# Editing a minibinder against a Lactobacillaceae histidine phosphatase family protein

The starting design is an 81-residue minibinder that pairs two strands with those of its target, a histidine phosphatase family protein from Lactobacillaceae, and rests a helix against a hydrophobic surface.

Starting binder: RTIFLTVDGKVAVLPVDDDDDDDEIAIAGATFKVSDDIIEVTFNVDDDDVDDDDLVDVFSTILAVNSYVVFLVTVDDDDDE

Target: MTISLYFVRHGQTYLNKYHRIQGVIDSPLTDKGIADAVSAGKRLSQIKFDAAYSSDTSRAIKTGRLILQENPSDLTAPIPVAGFRELNFGYYEGEDDVKTWHTIGGPIGINSFHGLIAEFGISKAEDMIAAADPYKDAESGETFWKRLKPAIDDVVAKA

Binder strand 38–43 runs along the target's first strand, while binder strand 66–74 lies between that strand and target residues 50–55. Binder F59 and L63 reach from the helix to target F7 and I152.

All structures here are computed, and every verdict on binding comes from a prediction rather than a measurement. Each candidate edits the current lead, initially the starting design. Edited positions belong to the binder, and their contact partners to the target.

## 1. S67E and T74H

Q: S67 hydrogen-bonds to target R59 and E86, and T74 to target D50. Keep, cut or indifferent on S67E with T74H?

A: Indifferent; predicted binding is about flat, and the lead stays. E67 forms a salt bridge with R59 but sits near negatively charged E86, so attraction and repulsion may cancel. H74 retains a backbone bond to D50.

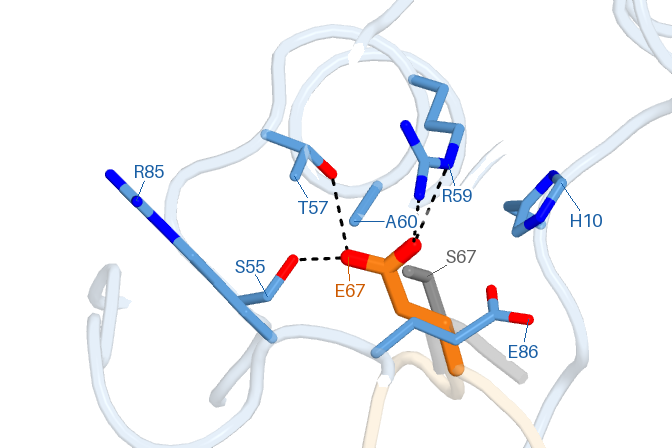
S67E near target R59 and E86, with the old side chain gray, the new one orange and target residues blue. Each close-up shows one of several predicted models, with close polar atoms joined by dashes; some don't hold up in repeat predictions, and the text doesn't count them.

## 2. V69W and L72V

Q: V69 nestles against target A60, T63 and G64, and L72 against target I3, L5 and A159. Are V69W and L72V expected to increase affinity?

A: No; a decrease is expected. Both new residues only graze the target, and their backbone pairing disappears. Tryptophan may be too bulky here, though the shorter valine could also contribute.

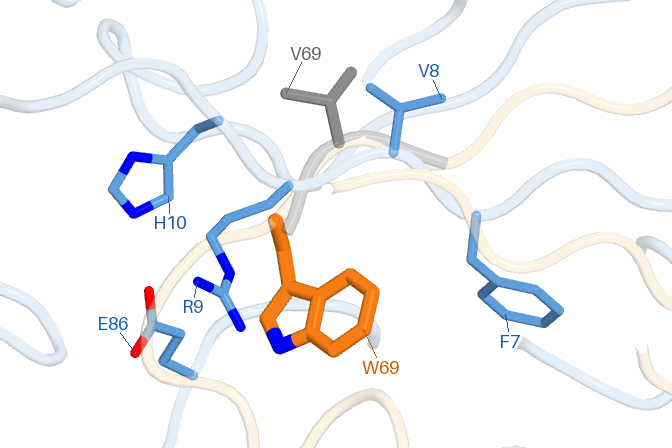
V69W near target V8, R9 and H10, with the old binder overlaid on the new pose.

## 3. V45W, V56I and F71D

Q: V45 touches target M1 and I3, V56 meets K149 and I152, and F71 fills a pocket including Y6, F49 and I67. Where do V45W, V56I and F71D place this candidate?

A: Far behind the current lead in predicted binding. W45 reaches target V156 and I56 meets W145, while D71 leaves the pocket for H114. The cost of burying a charge is a likely cause.

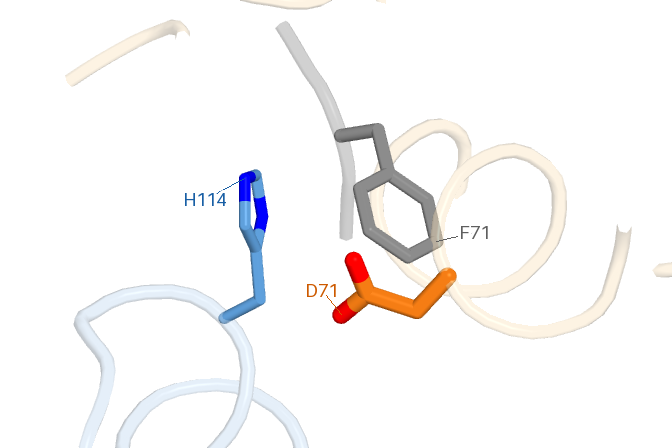
F71D and target H114, with the old binder overlaid on the new pose.

## 4. V56A, S67P and F71L

Q: V56 touches target K149 and I152, S67 bonds to R59 and E86, and F71 occupies the F49 pocket. Gain, loss or no change from V56A, S67P and F71L?

A: Essentially no predicted change. A56 touches target W145, and P67 keeps a backbone bond with H10. L71 now faces target L5, F7 and F84, suggesting that the strand slips and finds substitute hydrophobic contacts.

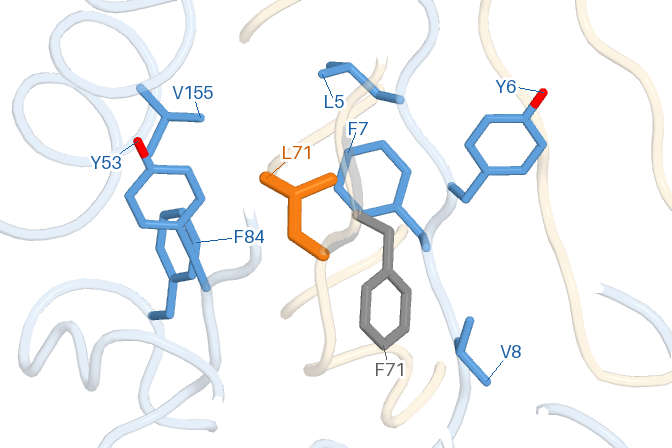
F71L among target L5, F7, Y53 and F84.

## 5. D37S, S67L and D77N

Q: D37 pairs with target R9, S67 bonds to R59 and E86, and D77 to M1's backbone. Would adopting D37S, S67L and D77N improve binding?

A: No, a setback is predicted. Those hydrogen bonds vanish, although L67 rests against target H10 and E86, and N77 against M1. Several small polar losses may add up.

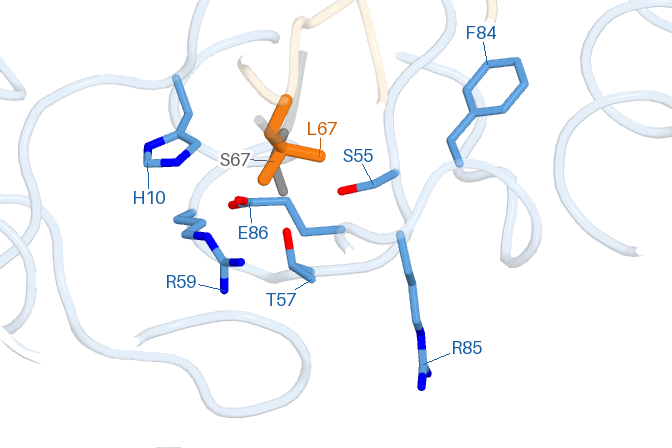
S67L beside target H10, R59 and E86.

## 6. F59W, V69L and V70I

Q: F59 and V70 both contact target L5 and F7, while V69 faces A60 and G64. What is the call on F59W, V69L and V70I: keep, cut or indifferent?

A: Cut; modelled binding worsens. W59 adds target V156, but L69 loses G64 and I70 loses L5. Binder L63 also leaves target F7 and I152, so the three enlargements may crowd the core.

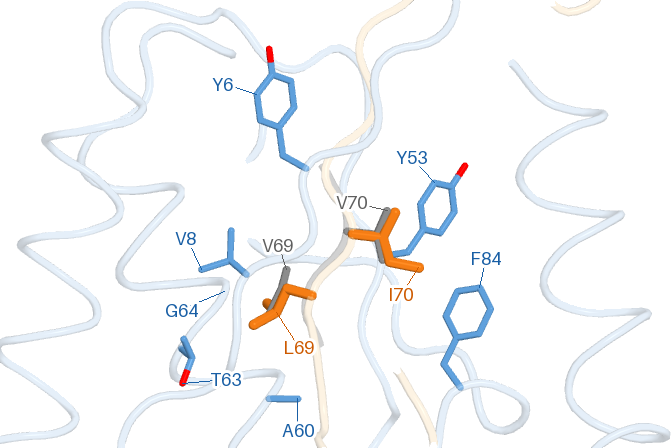
V69L and V70I near target V8, Y53, A60 and F84.

## 7. V41D, F59Q and S67Q

Q: V41 and F59 cover target F7, and S67 bonds to R59 and E86. Should V41D, F59Q and S67Q raise affinity?

A: No; a large decrease is expected. The binder cannot be placed reliably, so contacts offer no explanation. Putting two polar side chains beside hydrophobic F7 is a plausible cause.

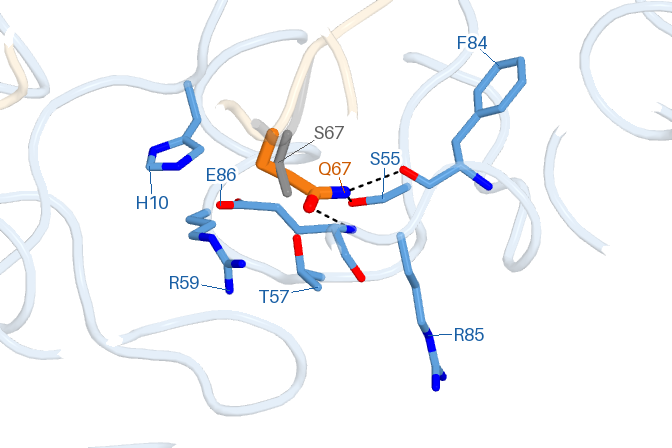
S67Q with target H10, R59 and E86.

## 8. I38V and S67N

Q: I38 touches target V8 and L44, and S67 bonds to R59 and E86. Where does the candidate with I38V and S67N stand?

A: About level with the current lead in predicted binding. V38 keeps both partners and adds target Y6, while N67 hydrogen-bonds to target T57. Each edit preserves its site's chemical character, which probably explains the tolerance.

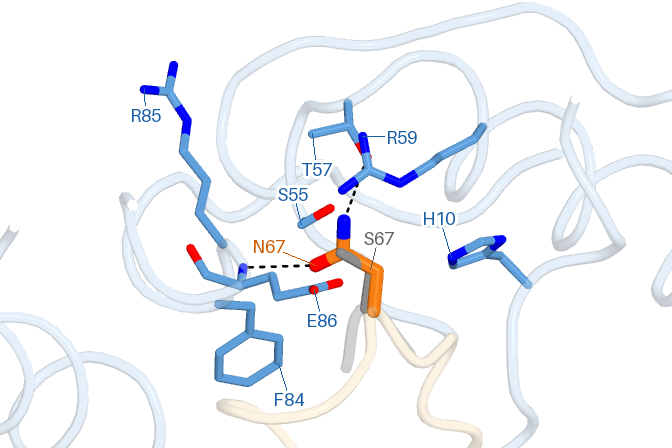
S67N beside target H10, T57 and E86.

## 9. D46G and F59L

Q: D46 bonds to the backbone of target M1, and F59 contacts L5, F7 and I152. Gain, loss or no change from D46G and F59L?

A: No appreciable change is predicted. G46 has no lasting contact, but binder N44 gains a hydrogen bond to target T2. L59 still covers F7 and I152, suggesting that this position can do without an aromatic ring.

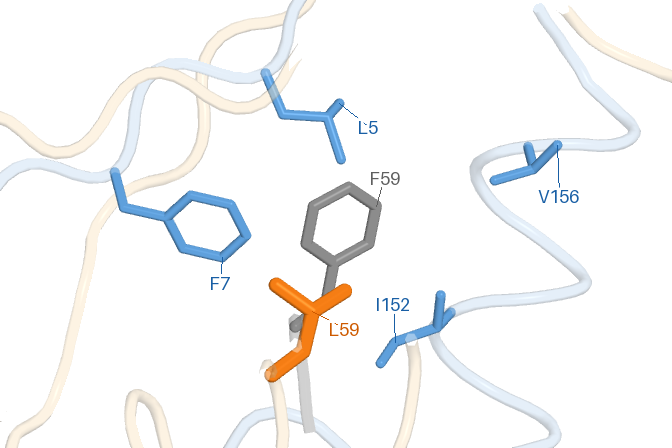
F59L among target L5, F7, I152 and V156.

## 10. I3V and V69N

Q: Binder I3 has no lasting target contact, while V69 lies against target S54, A60, T63, G64 and P78. Would switching to I3V and V69N improve binding?

A: Yes, an improvement is predicted, and both edits enter the current lead. V3 remains off the interface. N69 keeps its pairing with target V8 and trades packing for a hydrogen bond to A60's backbone. A compact amide may suit this site, although neither edit is tested alone.

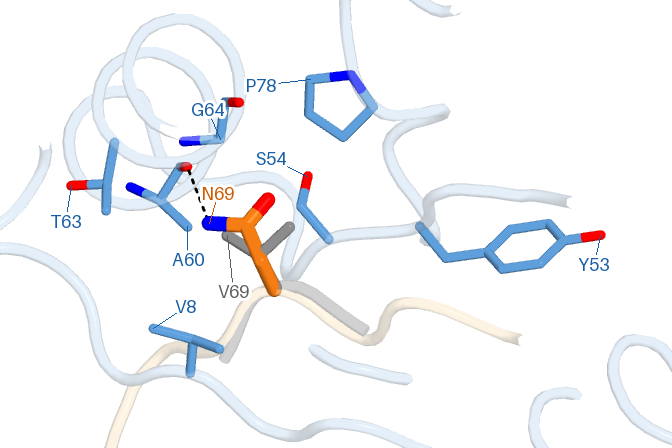
V69N near target V8, A60, T63 and G64.

## 11. A64L, F71Y and L72F

Q: A64 touches target I122 and F144, F71 fills the F49 pocket, and L72 meets I3 and L5. Keep, cut or indifferent on A64L, F71Y and L72F?

A: Cut; predicted binding worsens. Y71 turns toward target F7 and F84 while F72 takes over the pocket, suggesting a one-residue slip. L64 loses I122 and a backbone bond with target L87. Candidate 4 tolerates a similar shift at 71, so slippage alone may not explain this.

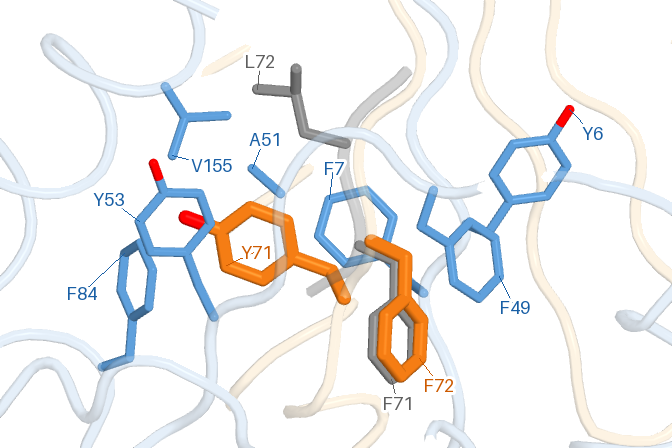
F71Y and L72F among target Y6, F7, F49 and F84.

## 12. V11L, F59Y and L63V

Q: V11 grazes target H114, F59 contacts L5, F7 and I152, and L63 meets F7, F84 and L148. Are V11L, F59Y and L63V expected to increase affinity?

A: No; a decrease is expected. L11 reaches target A118, Y59 trades L5 for W145, and V63 gives up F7 and F84 while gaining F144. A shorter side chain and an added hydroxyl may seat the helix less snugly.

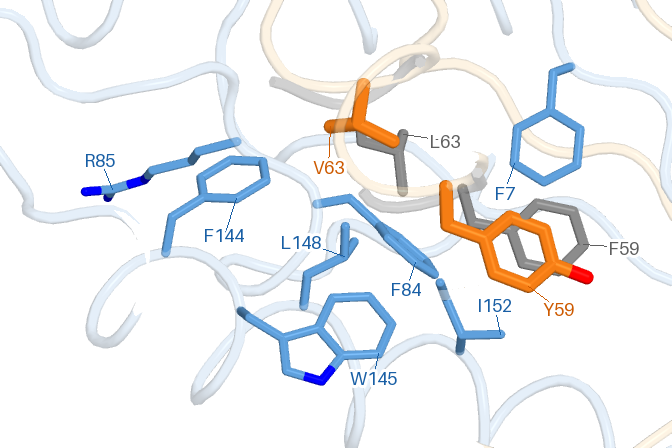
L63V and F59Y near target F7, F84, W145 and L148.

## 13. L63K and L72N

Q: L63 lies against target F7, F84 and L148, and L72 against I3, L5 and A159. Where do L63K and L72N leave this candidate?

A: Far behind the current lead in modelled binding. K63 bonds to F84's backbone but loses F7 and L148. N72 keeps its strand pairing but packs only against L5. Polar groups probably substitute poorly for leucine in these oily surroundings.

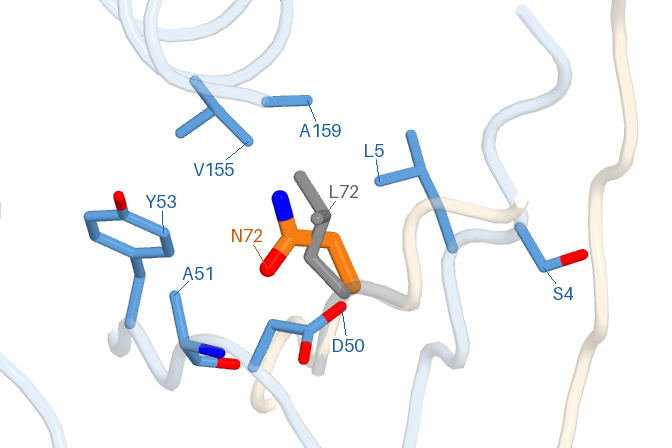
L72N beside target L5, D50, A51 and A159.

## 14. V41L, D57L and V70W

Q: V41 touches target F7, D57 skims I122 and W145, and V70 fits against L5, F7 and F84. Gain, loss or no change from V41L, D57L and V70W?

A: A large predicted loss. L41 adds target L5 and L57 settles against W145, but W70 switches backbone partner from target Y53 to V8. The bulky ring probably displaces the strand.

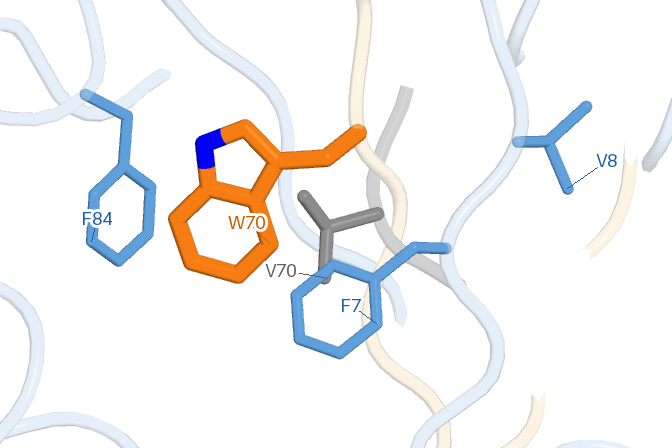
V70W near target F7, V8 and F84, with the old binder overlaid on the new pose.

## 15. K10E and F43H

Q: K10 brushes target R9, and F43 rests on target I3. Would adopting K10E and F43H improve binding?

A: No, a major setback is predicted. E10 makes no lasting contact, and H43 keeps the backbone bond with I3 but loses the packing. Histidine may be too polar here, though these small contact changes hardly explain so large a drop.

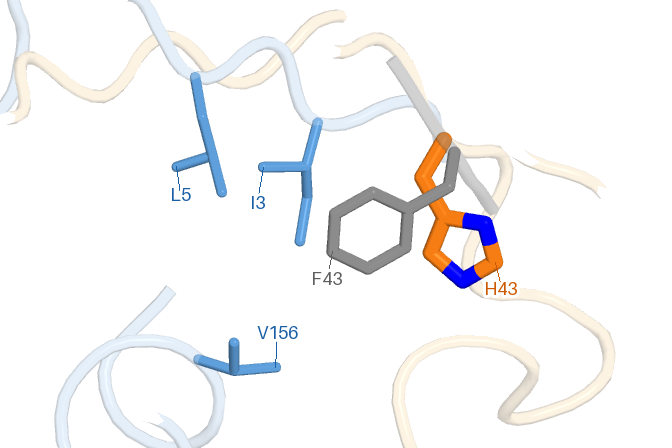
F43H near target I3, L5 and V156.

## 16. V45K, N66G and T74K

Q: V45 touches target M1 and I3, N66 bonds to R9, and T74 to D50. Keep, cut or indifferent on V45K, N66G and T74K?

A: Keep; predicted binding improves, and all three edits join the lead. K45 hydrogen-bonds to the backbones of target V156, A157 and A159, plausibly capping a helix end whose carbonyls welcome positive charge. K74 lies against acidic D50, while G66 gives up the R9 bond. No single edit can claim the credit.

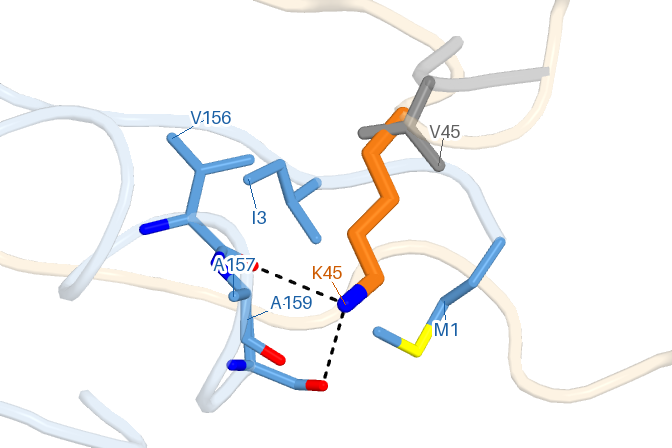
V45K beside target M1, V156, A157 and A159.

## What the predictions favor

The best design overall is candidate 16, which carries I3V, V45K, N66G, V69N and T74K.

Final binder: RTVFLTVDGKVAVLPVDDDDDDDEIAIAGATFKVSDDIIEVTFNKDDDDVDDDDLVDVFSTILAVGSYNVFLVKVDDDDDE

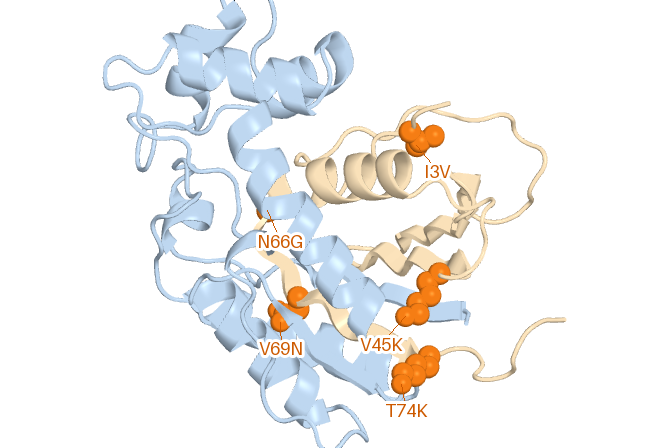
The final complex, with the target pale blue, the binder pale orange and side chains changed from the start as orange spheres.

The predictions favor preserving the backbone pairing of binder strands 38–43 and 66–74, supported by hydrophobic V41, F43, V70, F71 and L72. On the binder's helix, they favor leucine at 63 and phenylalanine at 59, where leucine is also tolerated.

Polar side chains appear useful where they reach the target's backbone, as binder N69 and K45 do, and lysine at 74 fits beside target D50. Binder position 67 accepts several side chains without a clear gain.

Designs are predicted to fare worse with tryptophan at binder 69 or 70, or with charged or polar replacements at 41, 43, 59, 63, 71 and 72. Because every candidate combines edits, these preferences for individual positions remain inferences.